The target is the FeS cluster biogenesis domain-containing protein from a Bacteroidales bacterium.

Target sequence: MENHSTKTGGFRVSDQAAEKFKEIIDSMEERPAGVRIYNASGCCGASVQMELAEGLRPGEMEVDVEGVPFFVASDFLPELSPVTIDFTDGGFRLLGFHKSEGCCGGH

Starting minibinder: PSPEEERIVRFFERELNRLEKKLERFIKEGEKISEKEFIRRRKKLLKEFEKLEKEFEKYEGEYLREAKRIYKFLLFRLQFHPDNEKNN

Folding the sequences together gives this model.
Amino acid sequence: MENHSTKTGGFRVSDQAAEKFKEIIDSMEERPAGVRIYNASGCCGASVQMELAEGLRPGEMEVDVEGVPFFVASDFLPELSPVTIDFTDGGFRLLGFHKSEGCCGGH
Amino acid sequence: PSPEEERIVRFFERELNRLEKKLERFIKEGEKISEKEFIRRRKKLLKEFEKLEKEFEKYEGEYLREAKRIYKFLLFRLQFHPDNEKNN
């Protein structure tokens, strides 16, 4: 029952997305360190974005998923737990991401 | 770098800055439009990126390495598809 530790670093990455991430990284003359996933909105995590990363920043963790290095703030990583990153229709998508409503809209 | 090379770098820096601003606006607005409209706007912005990519092909040299890297980083951000806020 405890054999989820290899994937408990959080989210999953589909084979299609992993292949595309590697294709992008490998196409560059100087390889970026990996992919950063971050909350662009602020208070409630309403908007998730991705960017190429030059390296680890303070407060981030490096997580390898399907051979792709990811950088995610430690306090944000748990929110990605139900997520699968896929690549369809010419773009990356985060499937399974939930927006929290208790932070921004409540009383 | 020569004066000619500096002029070329400044051209790309200005173009990259303009594309970055358009990209940030597109991402911000993309949270509030339908998926169909998002795809349409992304396609238009991709054409502007392609035009700049063709300009890079006219020049060779290490003096453009950083500009090309910035271009690739911006292009990557354009390939992200947020979930459609409208749920349909």

All structures and outcomes here are computed predictions, and none has been tested experimentally.

## Round 1: positions 80 and 82

Consider F80→T together with P82→Q. Relative to the starting design, predicted affinity is raised. In binder helix 3, F80 lies against target V48, Q49, M50, F92 and L94, and the smaller threonine keeps only M50 and F92. In the following loop, P82 has no stable contact, whereas glutamine hydrogen-bonds to the backbone of target F92 and L94 and rests against R93 and L94. The binder shifts, bringing its I39 onto target D89 and its L46 onto target G90. The new hydrogen bonds plausibly outweigh the lost packing, although this round cannot separate the two changes. Both are carried forward in the current lead.

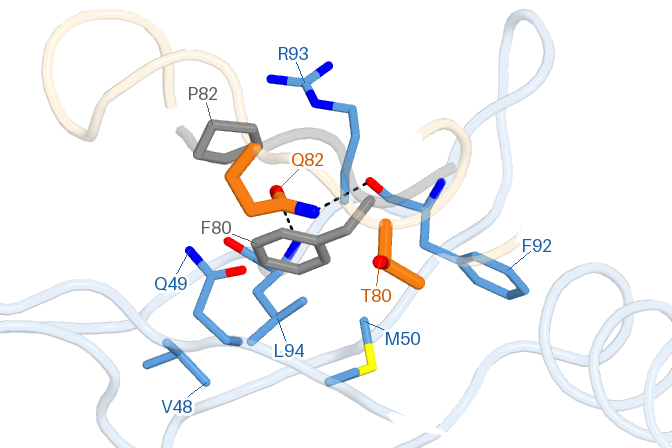
F80→T and P82→Q, with old side chains in gray, new ones in orange, and target residues, including M50, F92, R93 and L94, in blue. The close-ups each come from a single predicted structure, whose polar contacts are dashed; some don't hold up in repeat predictions, and the text doesn't count them.

## Round 2: position 42

If we introduce R42→I, the prediction is looser binding than in the current lead. The arginine, in binder helix 2, hydrogen-bonds to the backbone of target D89. Isoleucine's side chain cannot do so and finds no lasting contact. The binder moves, losing the salt bridge from its E35 to target R93 and the packing of its I39 and L46, which suggests that helix 2 as a whole is unsettled. R42 stays.

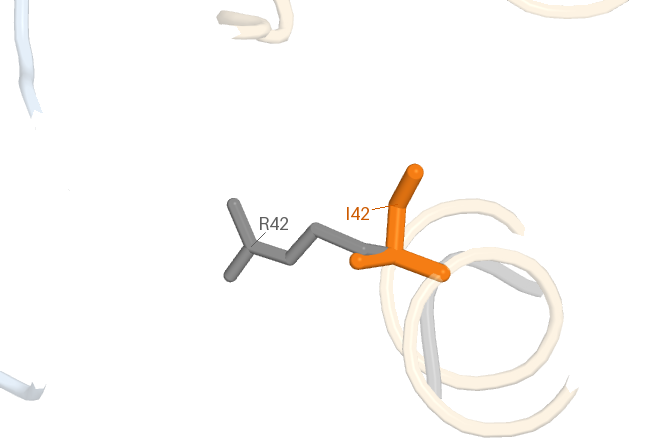
R42→I, with the old binder laid onto the new pose and no target residue near enough to be drawn.

## Round 3: position 65

What R65→H does is leave predicted binding about as it was. In binder helix 3, arginine's salt bridge with target E30 gives way to a hydrogen bond and packing between histidine and target E29. One polar contact with this acidic loop appears to substitute for another. Binder R42 also loses its hydrogen bond to target D89, with no evident net cost. The change is not kept.

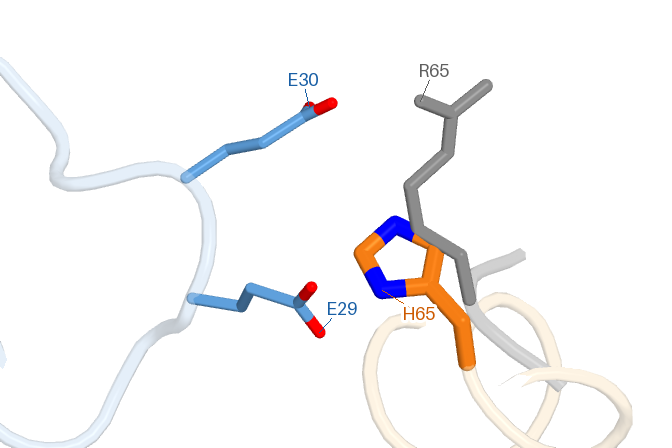
R65→H beside target E29 and E30.

## Round 4: positions 76 and 85

F76→L with E85→F seems to diminish predicted affinity sharply. F76, in binder helix 3, sits in a largely hydrophobic patch formed by target F21, I24, V35, M50, E51 and L52. Leucine reaches only I24 and L52. The loop residue E85 has no regular partner, while phenylalanine there lies against target K99, and the pose shifts. The underfilled patch is a likely cause, but the pair alone cannot establish that. Neither change is kept.

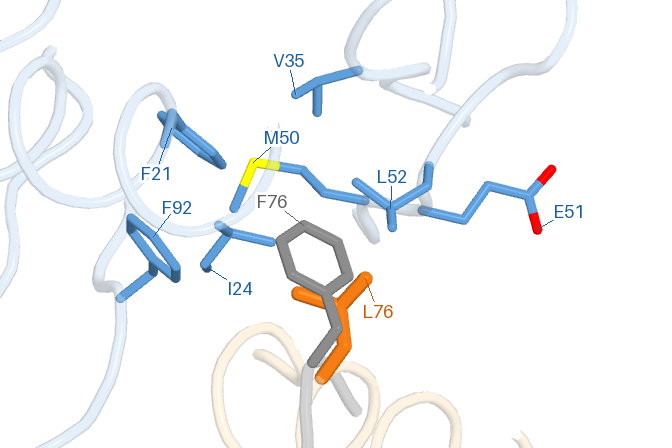
F76→L among target F21, I24, V35, M50, E51, L52 and F92.

## Round 5: position 76

The F76→L variant, set against the current lead, is predicted to be a far weaker binder. Leucine again touches only target I24 and L52, and binder F73 loses its contacts with target M28 and L52. This change is therefore enough for a large loss without E85→F. Hydrophobicity alone seems insufficient here, as the patch probably needs the reach and flat face of the aromatic ring. F76 is retained.

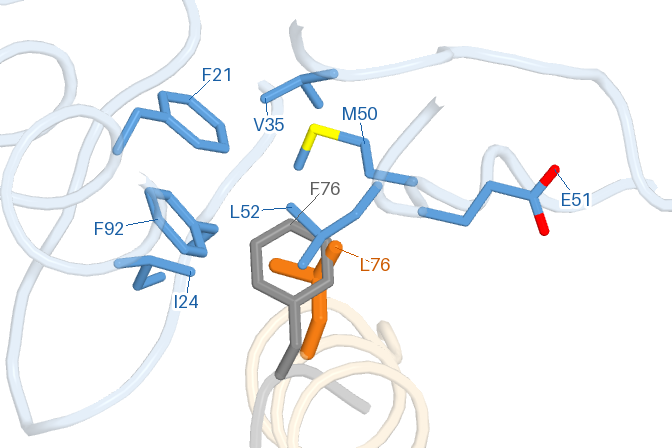
F76→L on its own, with target F21, I24, V35, M50, E51, L52 and F92.

## Round 6: positions 46 and 85

Consider L46→Y with E85→D. Relative to the current lead, computed affinity is greatly lowered. L46 in binder helix 2 rests on target G90, a contact that tyrosine does not maintain. Neither acid at binder position 85 engages the target consistently. Helix 3 also suffers, with binder F73 leaving target M28 and binder F76 leaving target F21. A bulky ring may fit poorly against the glycine loop, though its effect is not isolated. Both changes are dropped.

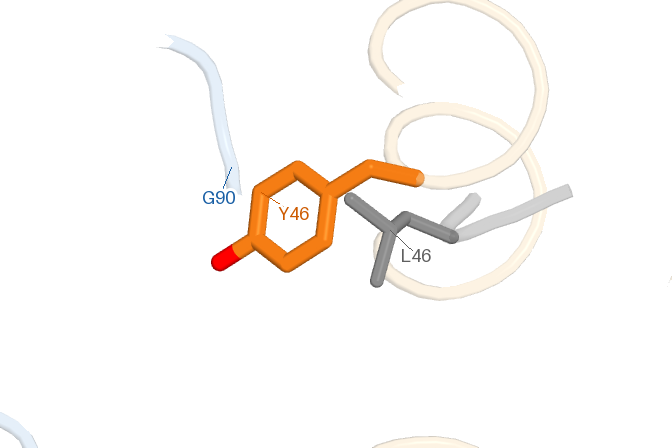
L46→Y near target G90.

## Round 7: positions 46 and 80

If we introduce L46→F and T80→S, the expected result is looser binding. Phenylalanine only grazes target G90. Serine, lacking threonine's methyl group, keeps target M50 but loses F92. Binder R69 gains contacts with target M28 and E30, while binder E35, I39 and R42 lose theirs with target R93 and D89. Either change could be responsible, since each gives up some close packing. The current lead stands.

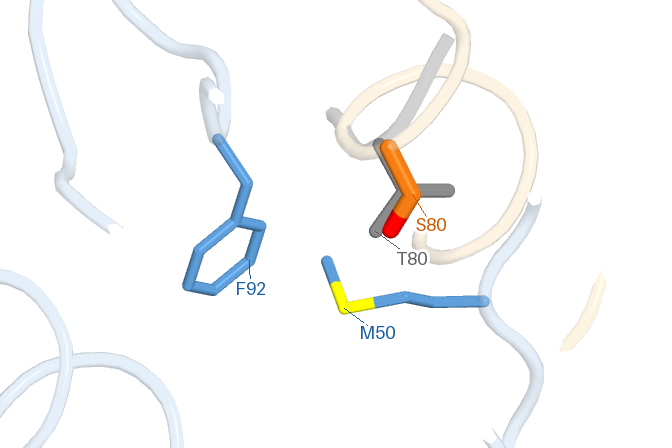
T80→S with target M50 and F92.

## Round 8: positions 35 and 46

What E35→K with L46→F does is reduce predicted binding severely. Reversing the charge at position 35, in binder helix 2, removes the salt bridge with target R93, and phenylalanine fails to hold target G90. The binder shifts, and its Q82 loses the hydrogen bond to target L94. Lysine is probably a poor neighbor for the target's arginine. Every variant with a ring at binder position 46 has also fared worse, though always with a second change. Neither change is adopted.

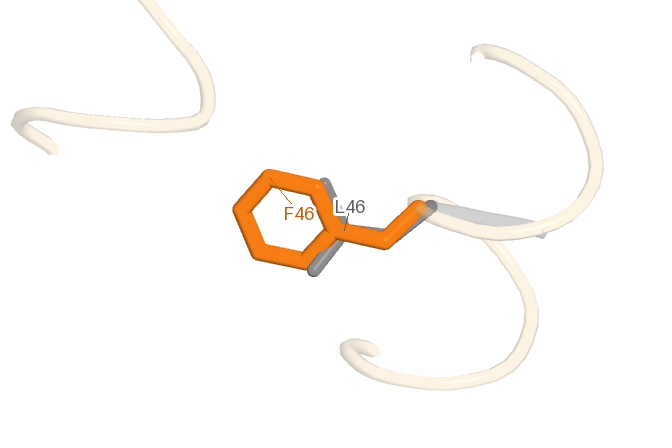
L46→F, with the old binder superposed on the new pose and no target residue close enough to show.

## Round 9: position 73

F73→L seems to enhance predicted affinity. The phenylalanine, in binder helix 3, lies against target M28 and L52, which leucine merely brushes. Binder R65 gains packing with target E29, while binder K72 loses a hydrogen bond to target S27. These contacts do not readily explain the gain, although a smaller side chain may let the helix settle more comfortably. L73 joins the current lead.

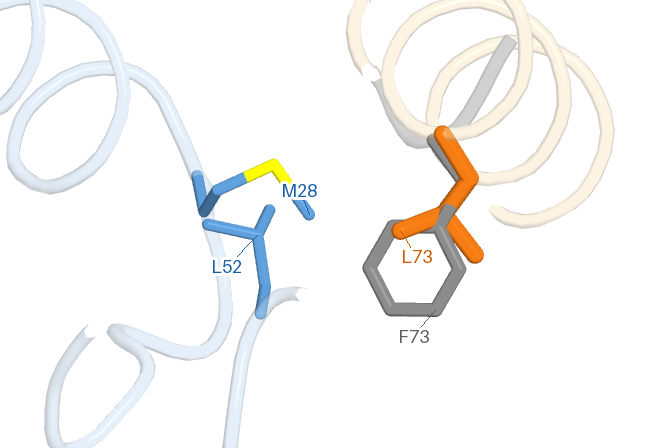
F73→L next to target M28 and L52.

## Round 10: positions 85 and 87

The variant with E85→T and N87→R, set against the current lead, is predicted to be a roughly equivalent binder. Both positions lie in the binder's C-terminal loop, and neither holds a stable target contact before or after. This may be why the shift toward positive charge matters so little. The changes are not carried forward.

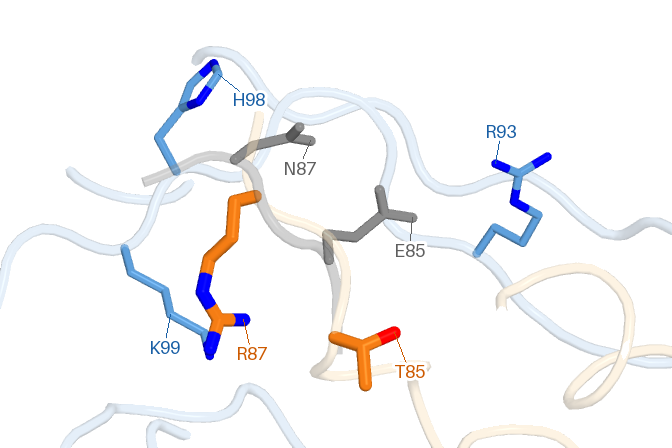
N87→R and E85→T, with target R93, H98 and K99.

## Round 11: position 82

Consider Q82→P, which restores the starting residue. Relative to the current lead, modelled affinity is much lower. The hydrogen bonds to the backbone of target F92 and L94 disappear, as does the packing against R93 and L94. Proline, which has no hydrogen-bond donor, makes only glancing contact with target V48. This single change supports the view that glutamine anchors the binder's loop to the target strand and contributed to the gain in round 1. Q82 stays.

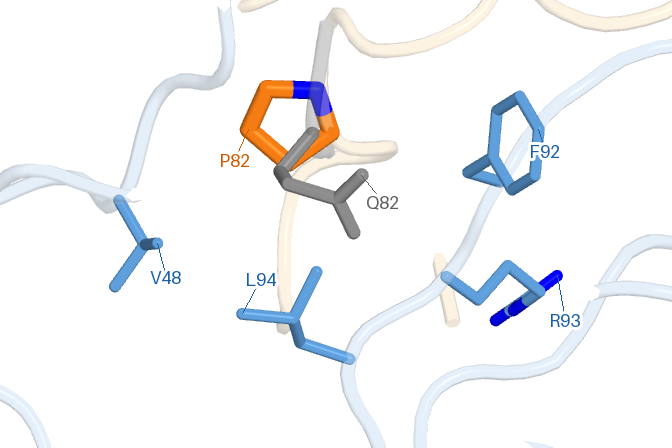
Q82→P with target V48, F92, R93 and L94.

## Round 12: position 62

If we introduce E62→L, predicted binding holds about steady. The glutamate, in binder helix 3, sits near the like charge of target E29. Leucine removes that pairing but makes no lasting contact of its own. Any repulsion is presumably weak, perhaps because water screens it. The current lead keeps E62.

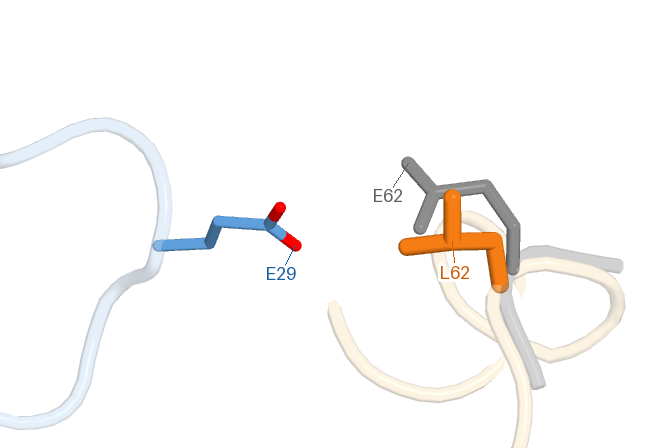
E62→L near target E29.

## Round 13: positions 42 and 77

What R42→E with R77→K does is cut predicted binding substantially. Glutamate trades arginine's hydrogen bond to the backbone of target D89 for a salt bridge with target R93. However, binder E35 loses its own bridge to R93 and the pose shifts, so the new ion pair only replaces an existing one. Neither residue at position 77, in binder helix 3, has a stable contact. Position 42 is the likelier cause, given that isoleucine there also displaces the binder. Both changes are discarded.

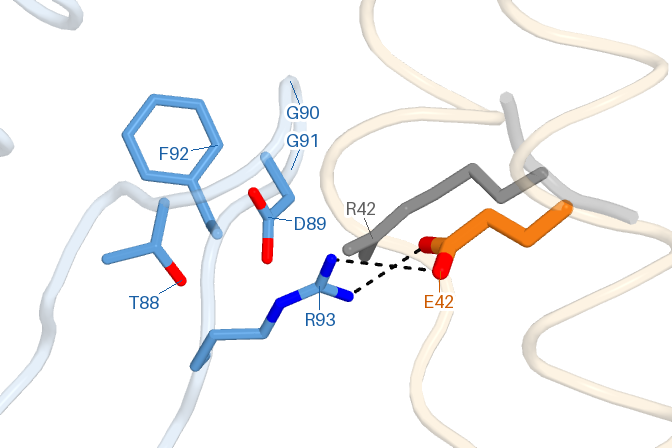
R42→E beside the target segment from T88 to R93.

## Round 14: positions 65 and 69

R65→E with R69→W seems to diminish computed affinity greatly. At binder position 65, a salt bridge and packing with target E29 become a meeting of like charges. One turn along helix 3, R69 scarcely reaches target M28, whereas tryptophan lies against target M28, R31 and P32. Repulsion from the acidic loop may outweigh the added packing, which would fit the tolerance of histidine at position 65, but the tryptophan could also be at fault. Neither change is kept.

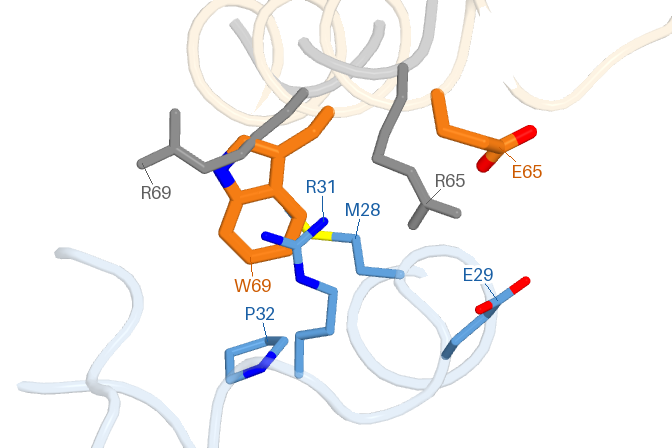
R69→W and R65→E, with target M28, E29, R31 and P32.

## Round 15: positions 31 and 71

The variant with E31→N and Y71→F, set against the current lead, is expected to bind about equally well. Position 31 in binder helix 1 and position 71 in helix 3 have no persistent target contact with either the old or the new residues. Removing a charge and a hydroxyl group there appears to matter little, and the current lead is unchanged.

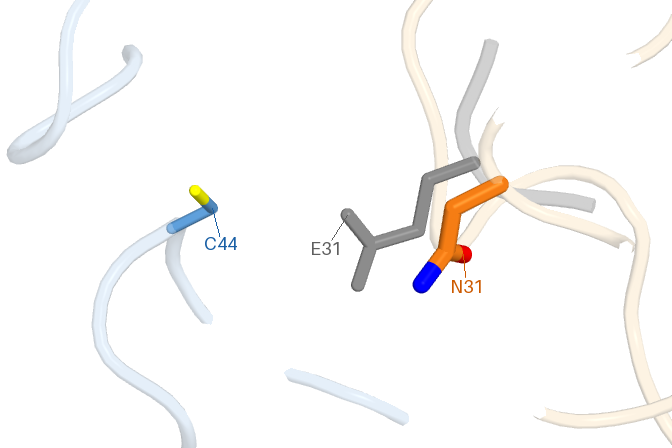
E31→N with target C44.

## Round 16: positions 81 and 83

Consider H81→E together with D83→P. Relative to the current lead, predicted affinity is raised. Neither original residue, both in the binder's C-terminal loop, has a stable target contact. Glutamate lightly touches target F92, and proline rests against target R93. Proline may also stiffen the loop beside binder Q82, but the two contributions are not separated. Both changes are kept.

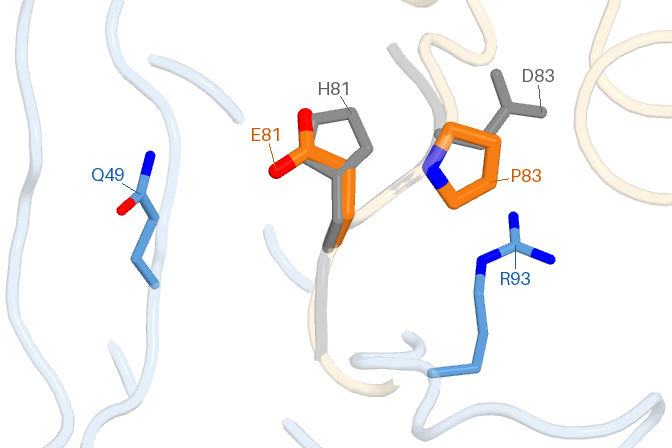
H81→E and D83→P, with target Q49 and R93.

## The final design

The best design carries F73→L, F80→T, H81→E, P82→Q and D83→P. It is predicted to bind far better than the starting design, and its interface is modelled with confidence.

Final sequence: PSPEEERIVRFFERELNRLEKKLERFIKEGEKISEKEFIRRRKKLLKEFEKLEKEFEKYEGEYLREAKRIYKLLLFRLQTEQPNEKNN

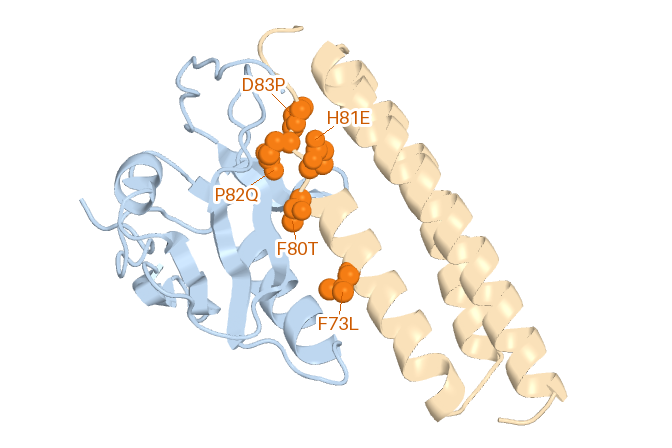
The final complex, with the target in pale blue, the binder in pale orange and the side chains that differ from the start as orange spheres.

## What the target wants from a binder

The predictions favor two anchors, each supported by a single change. One is an aromatic ring at binder position 76, covering target F21, I24, M50, E51 and L52. The other is glutamine at position 82, hydrogen-bonding to the backbone of target F92 and L94. Between them, binder Q79 makes a backbone-to-backbone hydrogen bond with target F92, and the compact T80 touches target M50 and F92. At binder position 73, leucine is preferred to phenylalanine, so more bulk is not always better. E81 and P83 are favored as a pair.

Around these anchors, the final model shows complementary charges. Binder E35 and E85 pair with target R93, binder K43 with target D89, and binder R65 with target E30. Histidine is also tolerated at position 65. Aliphatic binder residues I39 and L46 rest on target D89 and G90. Arginine remains the preferred residue at binder position 42, although it has no stable contact in the final model.

The predictions argue most directly against leucine at binder position 76, proline at 82 and isoleucine at 42. Paired changes also caution against rings at 46 and charge reversals at 35, 42 and 65. The changes tried at 31, 62, 71 and 87, and threonine at 85, offer no clear predicted gain.